Side-chain changes in a nanobody against putative lipoate-protein ligase A

Target sequence: MPPDPLELTLATVHENLALDEAILVDADERDGPPVLRFWEQPDFAVVLGSSRRLADELDVGRCREDGVAVARRTSGGGTVVIGPGALNVTVVLAMDSAPELVTVDGTQAYVLGRIAESLRHVAPAVEVKGSGDLTIAGRKFSGSAQRRLRRRLLVHATILYDFPIARITRYLRTPGRQPDYRGGRTHEEFLMNLPVRRRILTESIRSAWSHSTLLTTTSDVPQDLLETLRVEKFSNRSWIERL

Starting nanobody (VHH): EVQLQASGGGLVQAGGSLRLSCAASGRTASIYRTAWFRQAPGKEREFVTAISWRSGRTSYTDSVKGRFTISRDNAKNTVYLEMNSLKPEDTAVYYCATESLLFLRYGDDPDDYRYWGQGTQVTVSS

In silico complex, binder last:
């Protein structure tokens, strides 16, 4: 019987990113159990990768016009648009819980491989491509990134299942760095929604950790870390706009 | 930013004791972990010990286990290093350094620490 994930979405994208970081830091500090979290932003937001330059990645004018929030995460990788129809999945693991988790590439293969295998039960054509992308027939429905501390790591992914892909084109500039398999395609040609209902999607993903004990209660959220990280980092313009 | 002030060094005979302090000021709410490093003449800076401010979890390099004790007083934003049974090979400049929640990196390498105090000299005579 698969364990229940942490189903928790906070009000703002900034709070939700701070929660991911707080969970990771707390687990690293106290050797906490693995975490599987699902969250889905109820409004649209742009999330910059850690090292991405704001002016290179997004159209600020269109974001402002539509009331779209901008945030920056601590993991690497590209810039994404999230909102309704895009499921965010966070996995926190001990680095010593499997030999693959010692490296970035091993972690990617381990986590995305397990998710892909579970998803194949409902969508048999799912493949892992590029640097942690989930695809069907060369079209991407999910990207992922990771954040590593001393003893714990976090992998998170955004999975499109009912997302208006035109919003990505509207807010994001064409990326200068692309995976080879993209082949120069536009966002609309390259990206897709996984045609699976949200409940089936979350049930499939949690089965990937059916033999694990997971953090499952909101009372275990590290409130002190969450508040510090929200105020001092993720909601702070100096962090969001540092590049 | 965080400013660190290390103090408490001095000259002591082998077998003696000293207590070092590392006082933090500035943006202290974000301090995650404070470490002591030391650098003997002609040697590279090496990790000695560290403490997490939130949990109190400690770590020690093997050569000081059982002789050195790190502690913290979060109300005073200060970390202490009690050094007992001092040996001539403990002679070094001792530096405190902090990791911040805002810029967390990996490990006990000097490059993983963003803010550094000025050193305090510890000299252990035979």
């Amino acid at each position: 019987m698969p364990p229940d994930p942490l189903e928790l979405t906070l009000a703002t994208v900034h709070e939700n990113l701070a929660l991911d970081e707080a969970i990771l830091v707390d687990a690293d500090e106290r050797d906490g159990p693995p975490v599987l979290r699902f969250w889905e932003q109820p409004d649209f937001a742009v999330v910059l990768g850690s090292s991405r330059r704001l002016a290179d990645e997004l159209d600020v004018g269109r974001c402002r016009e539509d009331g779209v929030a901008v945030a920056r995460r601590t993991s690497g990788g590209g810039t994404v648009v999230i909102g309704p129809g895009a499921l965010n999945v966070t996995v926190v693991l001990a680095m010593d819980s499997a030999p693959e988790l010692v490296t970035v590439d091993g972690t990617q293969a381990y986590v995305l491989g397990r998710i892909a295998e579970s998803l194949r039960h409902v969508a048999p054509a799912v493949e892992v491509k590029g640097s942690g992308d989930l695809t069907i027939a060369g079209r991407k429905f999910s990207g992922s990134a990771q954040r590593r501390l001393r003893r714990r790591l976090l992998v998170h992914a955004t999975i499109l299942y009912d997302f208006p892909i035109a919003r990505i084109t509207r807010y994001l500039r064409t990326p200068g760095r692309q995976p080879d398999y993209r082949g120069g395609r536009t966002h609309e040609e390259f990206l897709m929604n996984l045609p699976v209902r949200r409940r089936i999607l979350t049930e499939s993903i949690r089965s990937a950790w059916s033999h694990s004990t997971l953090l499952t209660t909101t009372s275990d959220v590290p409130q002190d870390l969450l508040e510090t990280l929200r105020v001092e980092k993720f909601s702070n313009r100096s962090w969001i706009e540092r590049l | 930013e965080v400013q660190l002030q290390a103090s408490g060094g001095g000259l002591v005979q082998a077998g003696g004791s000293l207590r070092l302090s590392c006082a933090a000021s500035g943006r202290t709410a974000s301090i995650y972990r404070t470490a002591w490093f030391r650098q003997a003449p002609g040697k590279e800076r090496e990790f000695v010990t560290a403490i997490s401010w939130r949990s109190g979890r400690t770590s020690y390099t093997d050569s000081v286990k059982g002789r050195f004790t790190i502690s913290r007083d979060n109300a005073k934003n200060t970390v202490y290093l009690e050094m007992n049974s001092l040996k001539p090979e403990d002679t070094a400049v001792y530096y405190c350094a902090t990791e911040s929640l805002l810029f967390l990196r990996y490990g006990d390498d000097p490059d993983d620490y963003r803010y550094w105090g000025q050193g305090t000299q510890v000299t252990v005579s035979s």

The site includes two helical stretches of the target, one bearing V25, D26 and E29, the other D224, L225, T228, L229, E232 and K233. Beside them lies a strand and loop running from R147 to R151. The binder meets this surface with all three of its complementarity-determining regions (CDRs). Residues are numbered sequentially along each chain, not by an antibody scheme, and every change is made in the binder. All structures and binding outcomes here are computed predictions, not measurements.

1. The first variant is L101R, in CDR3, where leucine rests against target L225. With L101R, the predicted hold of the binder on the target is essentially unchanged. The arginine keeps the L225 contact and forms a salt bridge with target E29, but binder S52 loses its hydrogen bond to E29 and binder R54 its salt bridge to target D26. Gains and losses appear to cancel, and leucine stays.

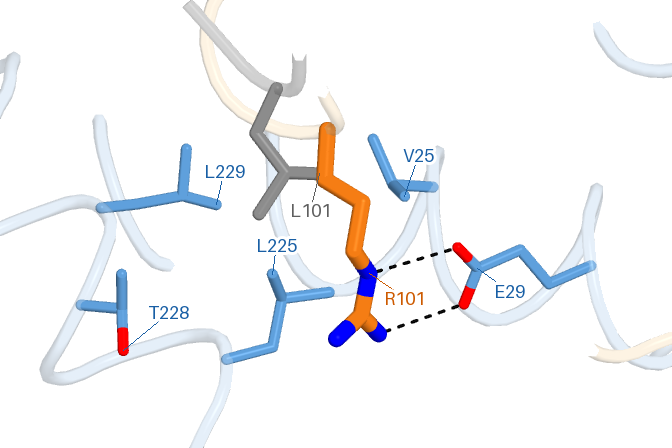
L101R near target V25, E29, L225, T228 and L229, with the old side chain gray, the new one orange and target residues blue. Throughout, dashed lines are the polar contacts of just the one model drawn; the text goes by what most predictions agree on, which may be fewer bonds.

2. In R54E + Y106P, the original CDR2 arginine forms salt bridges with target D26, E29 and D224, and the CDR3 tyrosine lies against target L149 and R150. Under these changes, predicted affinity moves sharply downward, and no reliable bound structure emerges. Glutamate would face an acidic cluster, while proline may distort CDR3. Either could be responsible, and neither is kept.

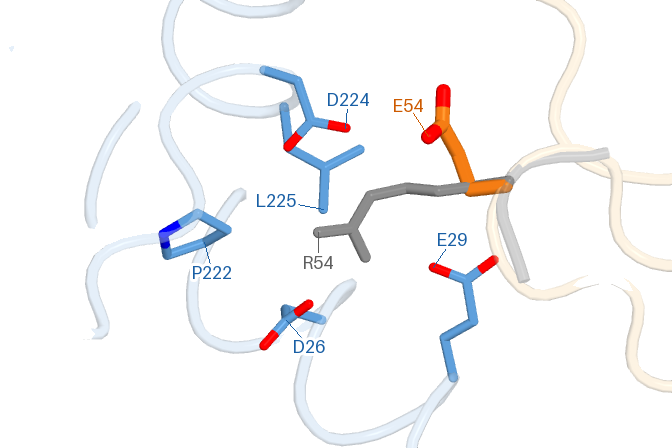
R54E overlaid on the earlier design's pose, with target D26, E29, D224 and L225.

3. R33E + L104D replaces a CDR1 arginine that touches target R150, despite their like charges, and a CDR3 leucine nestled against target V25 and L149. Adding this pair should make binding much weaker, according to the model, which cannot place the binder with confidence. Putting aspartate on a nonpolar patch is plausibly costly, but its effect cannot be separated from that of R33E. Both are dropped.

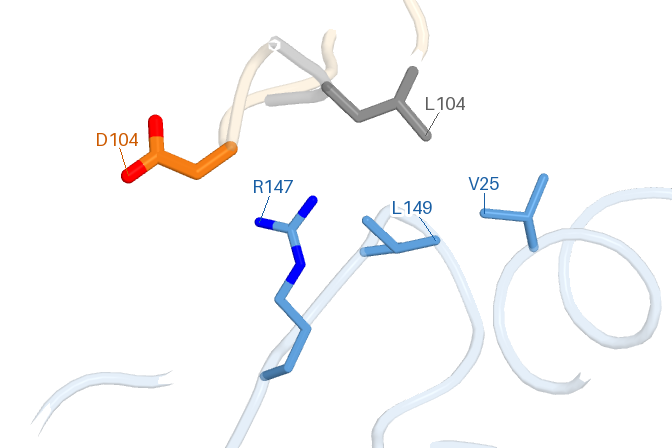
L104D overlaid on the earlier design's pose, with target V25, R147 and L149.

4. R33A + L104W revisits the same positions, which contact target R150 and the V25/L149 patch respectively. As a result, much of the predicted affinity is lost, and the binding mode is again uncertain. Tryptophan may be too bulky for the patch, or alanine may remove support that arginine supplies. The original residues stay.

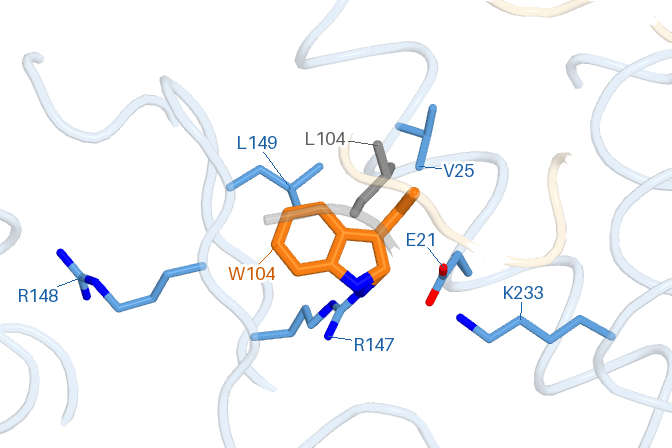
L104W among target E21, V25, R147, R148, L149 and K233.

5. Y106E + D112S changes the tyrosine beside target L149 and R150, and a CDR3 aspartate with no persistent target contact. The predicted affinity conferred by this pair exceeds that of the best design so far. E106 keeps contact with L149 and makes a salt bridge with target R148, S112 grazes R150, and binder L101 now reaches target T228 and L229. An acid suits this basic stretch and is a likely contributor, although neither change is tested alone. Both are carried forward.

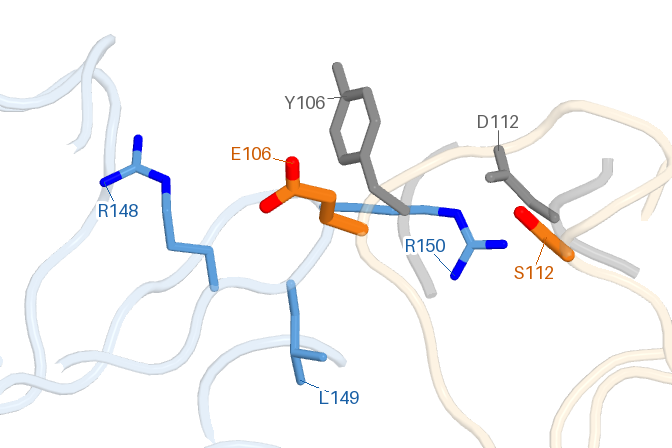
Y106E + D112S beside target R148, L149 and R150.

6. S52T alters a CDR2 serine that hydrogen-bonds to target E29. With S52T, the modelled hold on the target tightens. Threonine preserves the hydrogen bond and also presses against E29. Its extra methyl group probably improves the fit without sacrificing the hydroxyl, and the change is carried forward.

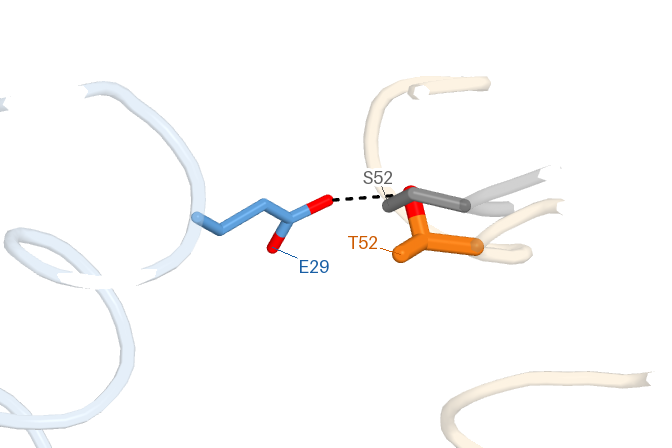
S52T next to target E29.

7. A29I enlarges a CDR1 alanine that only brushes target T228. Under A29I, predicted affinity hardly moves. Isoleucine reaches toward target E232 as well as T228, but both contacts are glancing and probably bury too little surface to matter. The best design so far keeps its alanine.

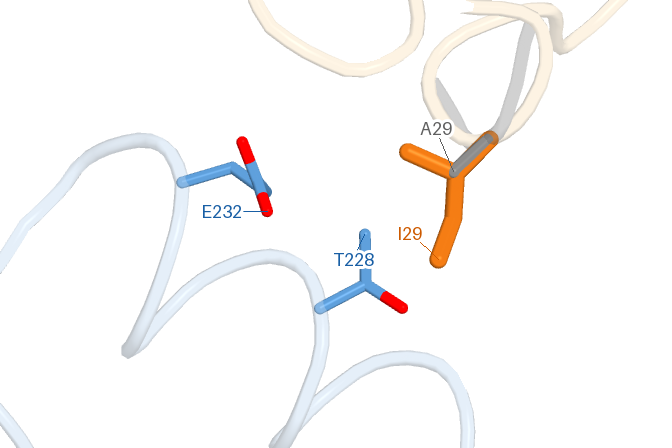
A29I facing target T228 and E232.

8. R27H + R54Q + L104V touches all three CDRs. Binder R27 forms a salt bridge with target E232, and R54 engages the acidic cluster. L104 sits against target V25 and L149, with a backbone hydrogen bond to target R147. Adding these changes is predicted to make binding far weaker, and no dependable complex is found. Giving up charge pairs and shortening a nonpolar side chain could each do harm, so no single cause can be assigned. None is kept.

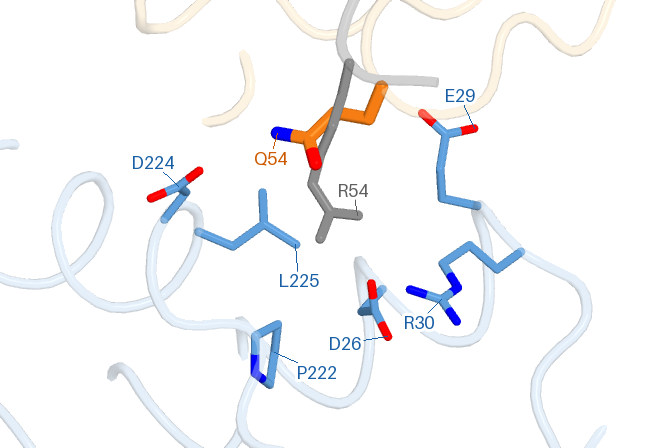
R54Q near target D26, E29, R30, D224 and L225.

9. A29I + S100N changes the alanine at the edge of target T228 and a CDR3 serine that makes no lasting target contact. As a result of this pair, predicted affinity is lost. I29 merely skims T228, N100 finds no partner, and binder T52 loses its hydrogen bond to target E29. Since A29I alone is about neutral, suspicion falls on S100N, perhaps acting through loop shape. The pair is discarded.

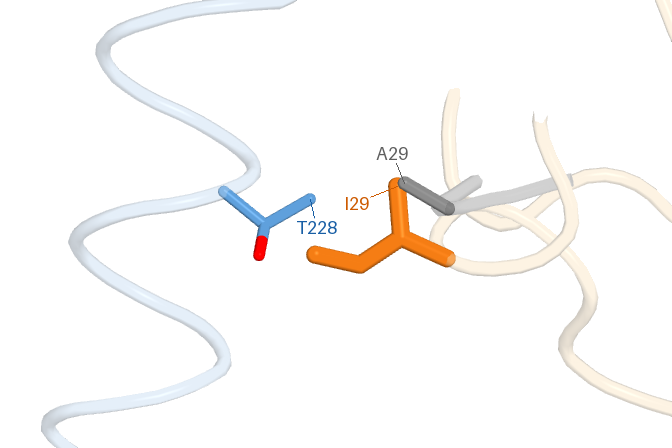
A29I beside target T228.

10. R54D + F103Y replaces the arginine paired with target D26, E29 and D224, and a CDR3 phenylalanine in slight contact with target K233. The predicted affinity trails that of the best design so far by a wide margin, with no trustworthy pose. Charge repulsion is a reasonable inference. Glutamate, glutamine and aspartate at position 54 all remove the positive charge and all fare badly, though always alongside other changes. Neither change is retained.

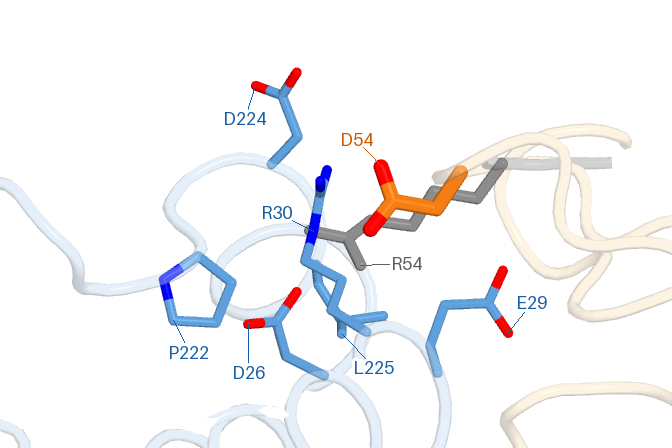
R54D near target D26, E29, R30, D224 and L225.

11. A29I + I31L + D109G changes the alanine near target T228, along with binder I31 in CDR1 and D109 in CDR3, neither of which steadily touches the target. With these changes, the predicted hold tightens. I29 now settles against target T228 and E232, while L31 and G109 stay out of contact. Binder R57 loses its contact with target R151, and binder G107 its backbone hydrogen bond to target R150. Because A29I alone does little, its companions may help indirectly by adjusting the loops. All three are carried forward.

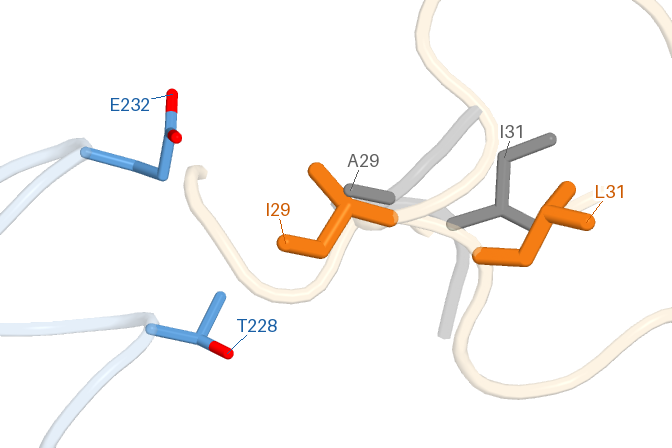
A29I + I31L with target T228 and E232.

12. R33M puts a neutral side chain in place of the arginine lying against target R150. Under R33M, computed affinity moves steeply downward. Methionine keeps the R150 contact and removes the like-charge pairing. Binder R57 regains target R151, but binder R27 loses its salt bridge to target E232. The local contacts do not explain so large a drop; arginine may help organize the binder's loops, and it stays.

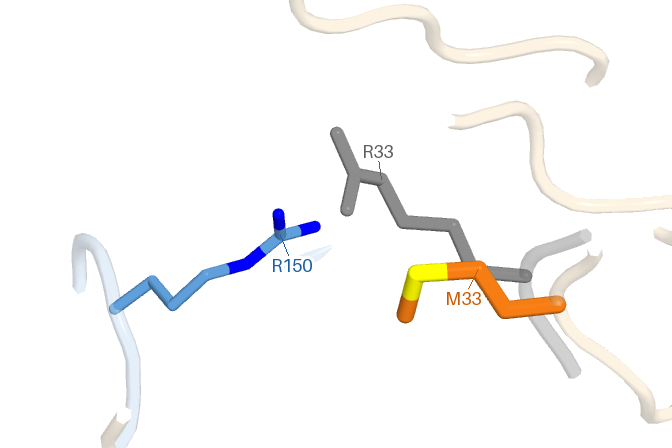
R33M beside target R150.

13. L104F replaces the leucine that contacts target V25 and L149 and bonds through its backbone to target R147. Adding L104F should make binding much weaker, by the model's estimate. Phenylalanine retains only the L149 contact. Binder L101 also leaves target V25 and L229, and binder E106 loses its salt bridge to target R148. The ring probably unseats CDR3, and a need for leucine's particular shape would also fit the variants containing aspartate, tryptophan and valine. Leucine stays.

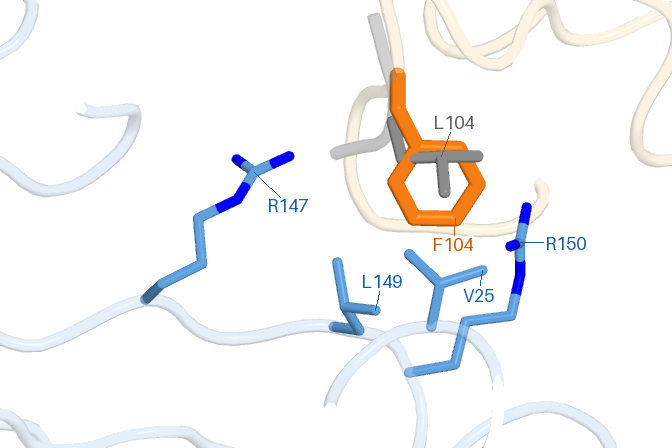
L104F among target V25, R147, L149 and R150.

14. R33K + E106L changes the arginine against target R150 and the glutamate that pairs with target R148 and touches L149. As a result, predicted affinity is lost. K33 remains near R150 without resting on it, and L106 touches only L149. Binder T52, L101 and L104 also lose contact surface. The missing salt bridge may matter, as may the arginine's shape, but their shares are unresolved. Both changes are rejected.

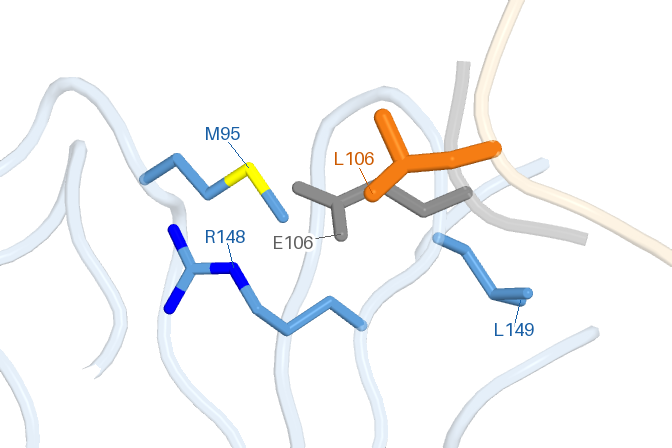
E106L near target M95, R148 and L149.

15. S55T + G107S changes a CDR2 serine that hydrogen-bonds to target E29 through both backbone and side chain, and a CDR3 glycine in light contact with target L149 and R150. The predicted affinity falls far short of that of the best design so far. T55 abandons E29 for target R30, and although S107 makes a backbone hydrogen bond to R150, binder R27 loses target E232 and binder Y32 loses target V25 and E29. Added bulk at either position may shift the binder. Neither change is kept.

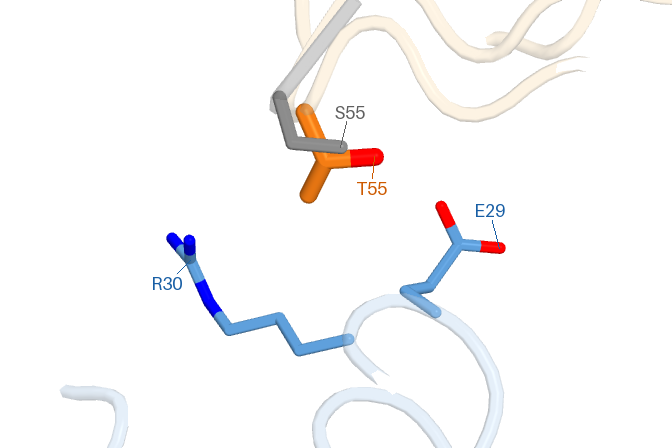
S55T beside target E29 and R30.

The best design overall is variant 11, which carries A29I + I31L + S52T + Y106E + D109G + D112S. It has a confidently modelled interface and is predicted to bind far better than the starting nanobody.

Final sequence: EVQLQASGGGLVQAGGSLRLSCAASGRTISLYRTAWFRQAPGKEREFVTAITWRSGRTSYTDSVKGRFTISRDNAKNTVYLEMNSLKPEDTAVYYCATESLLFLREGDGPDSYRYWGQGTQVTVSS

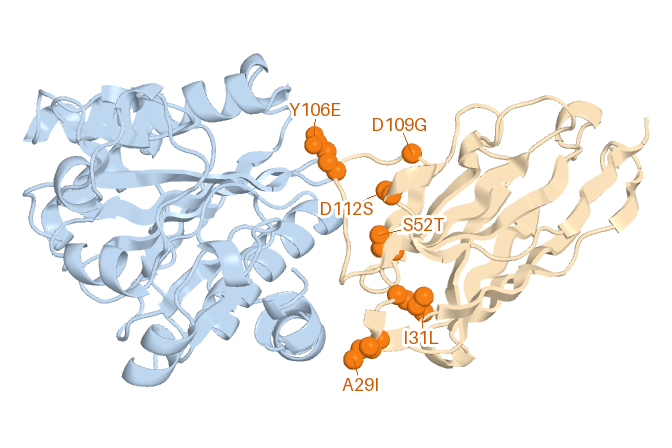
The final complex, with the target pale blue, the binder pale orange and side chains that differ from the start as orange spheres.

The predictions favor a binder that matches the target's charged regions and fits its nonpolar surface closely. On the acidic side, they favor arginine at binder position 54 facing target D26, E29 and D224, and at position 27 facing target E232. Small hydroxyl side chains suit target E29, with threonine at binder position 52 and serine at 55. On the basic side, glutamate at binder position 106 complements target R148.

Between these regions, binder L101 covers target V25, L225, T228 and L229, and binder L104 fits against target V25 and L149. Isoleucine at binder position 29 adds contact with target T228 and E232, but features in a predicted gain only together with I31L + D109G.

The predictions argue against an aromatic ring at binder position 104 and against replacing binder R33, however unfavorable its position beside target R150 looks. Less directly, they discourage removing the positive charge at position 54, putting asparagine at 100, and enlarging positions 55 and 107 together.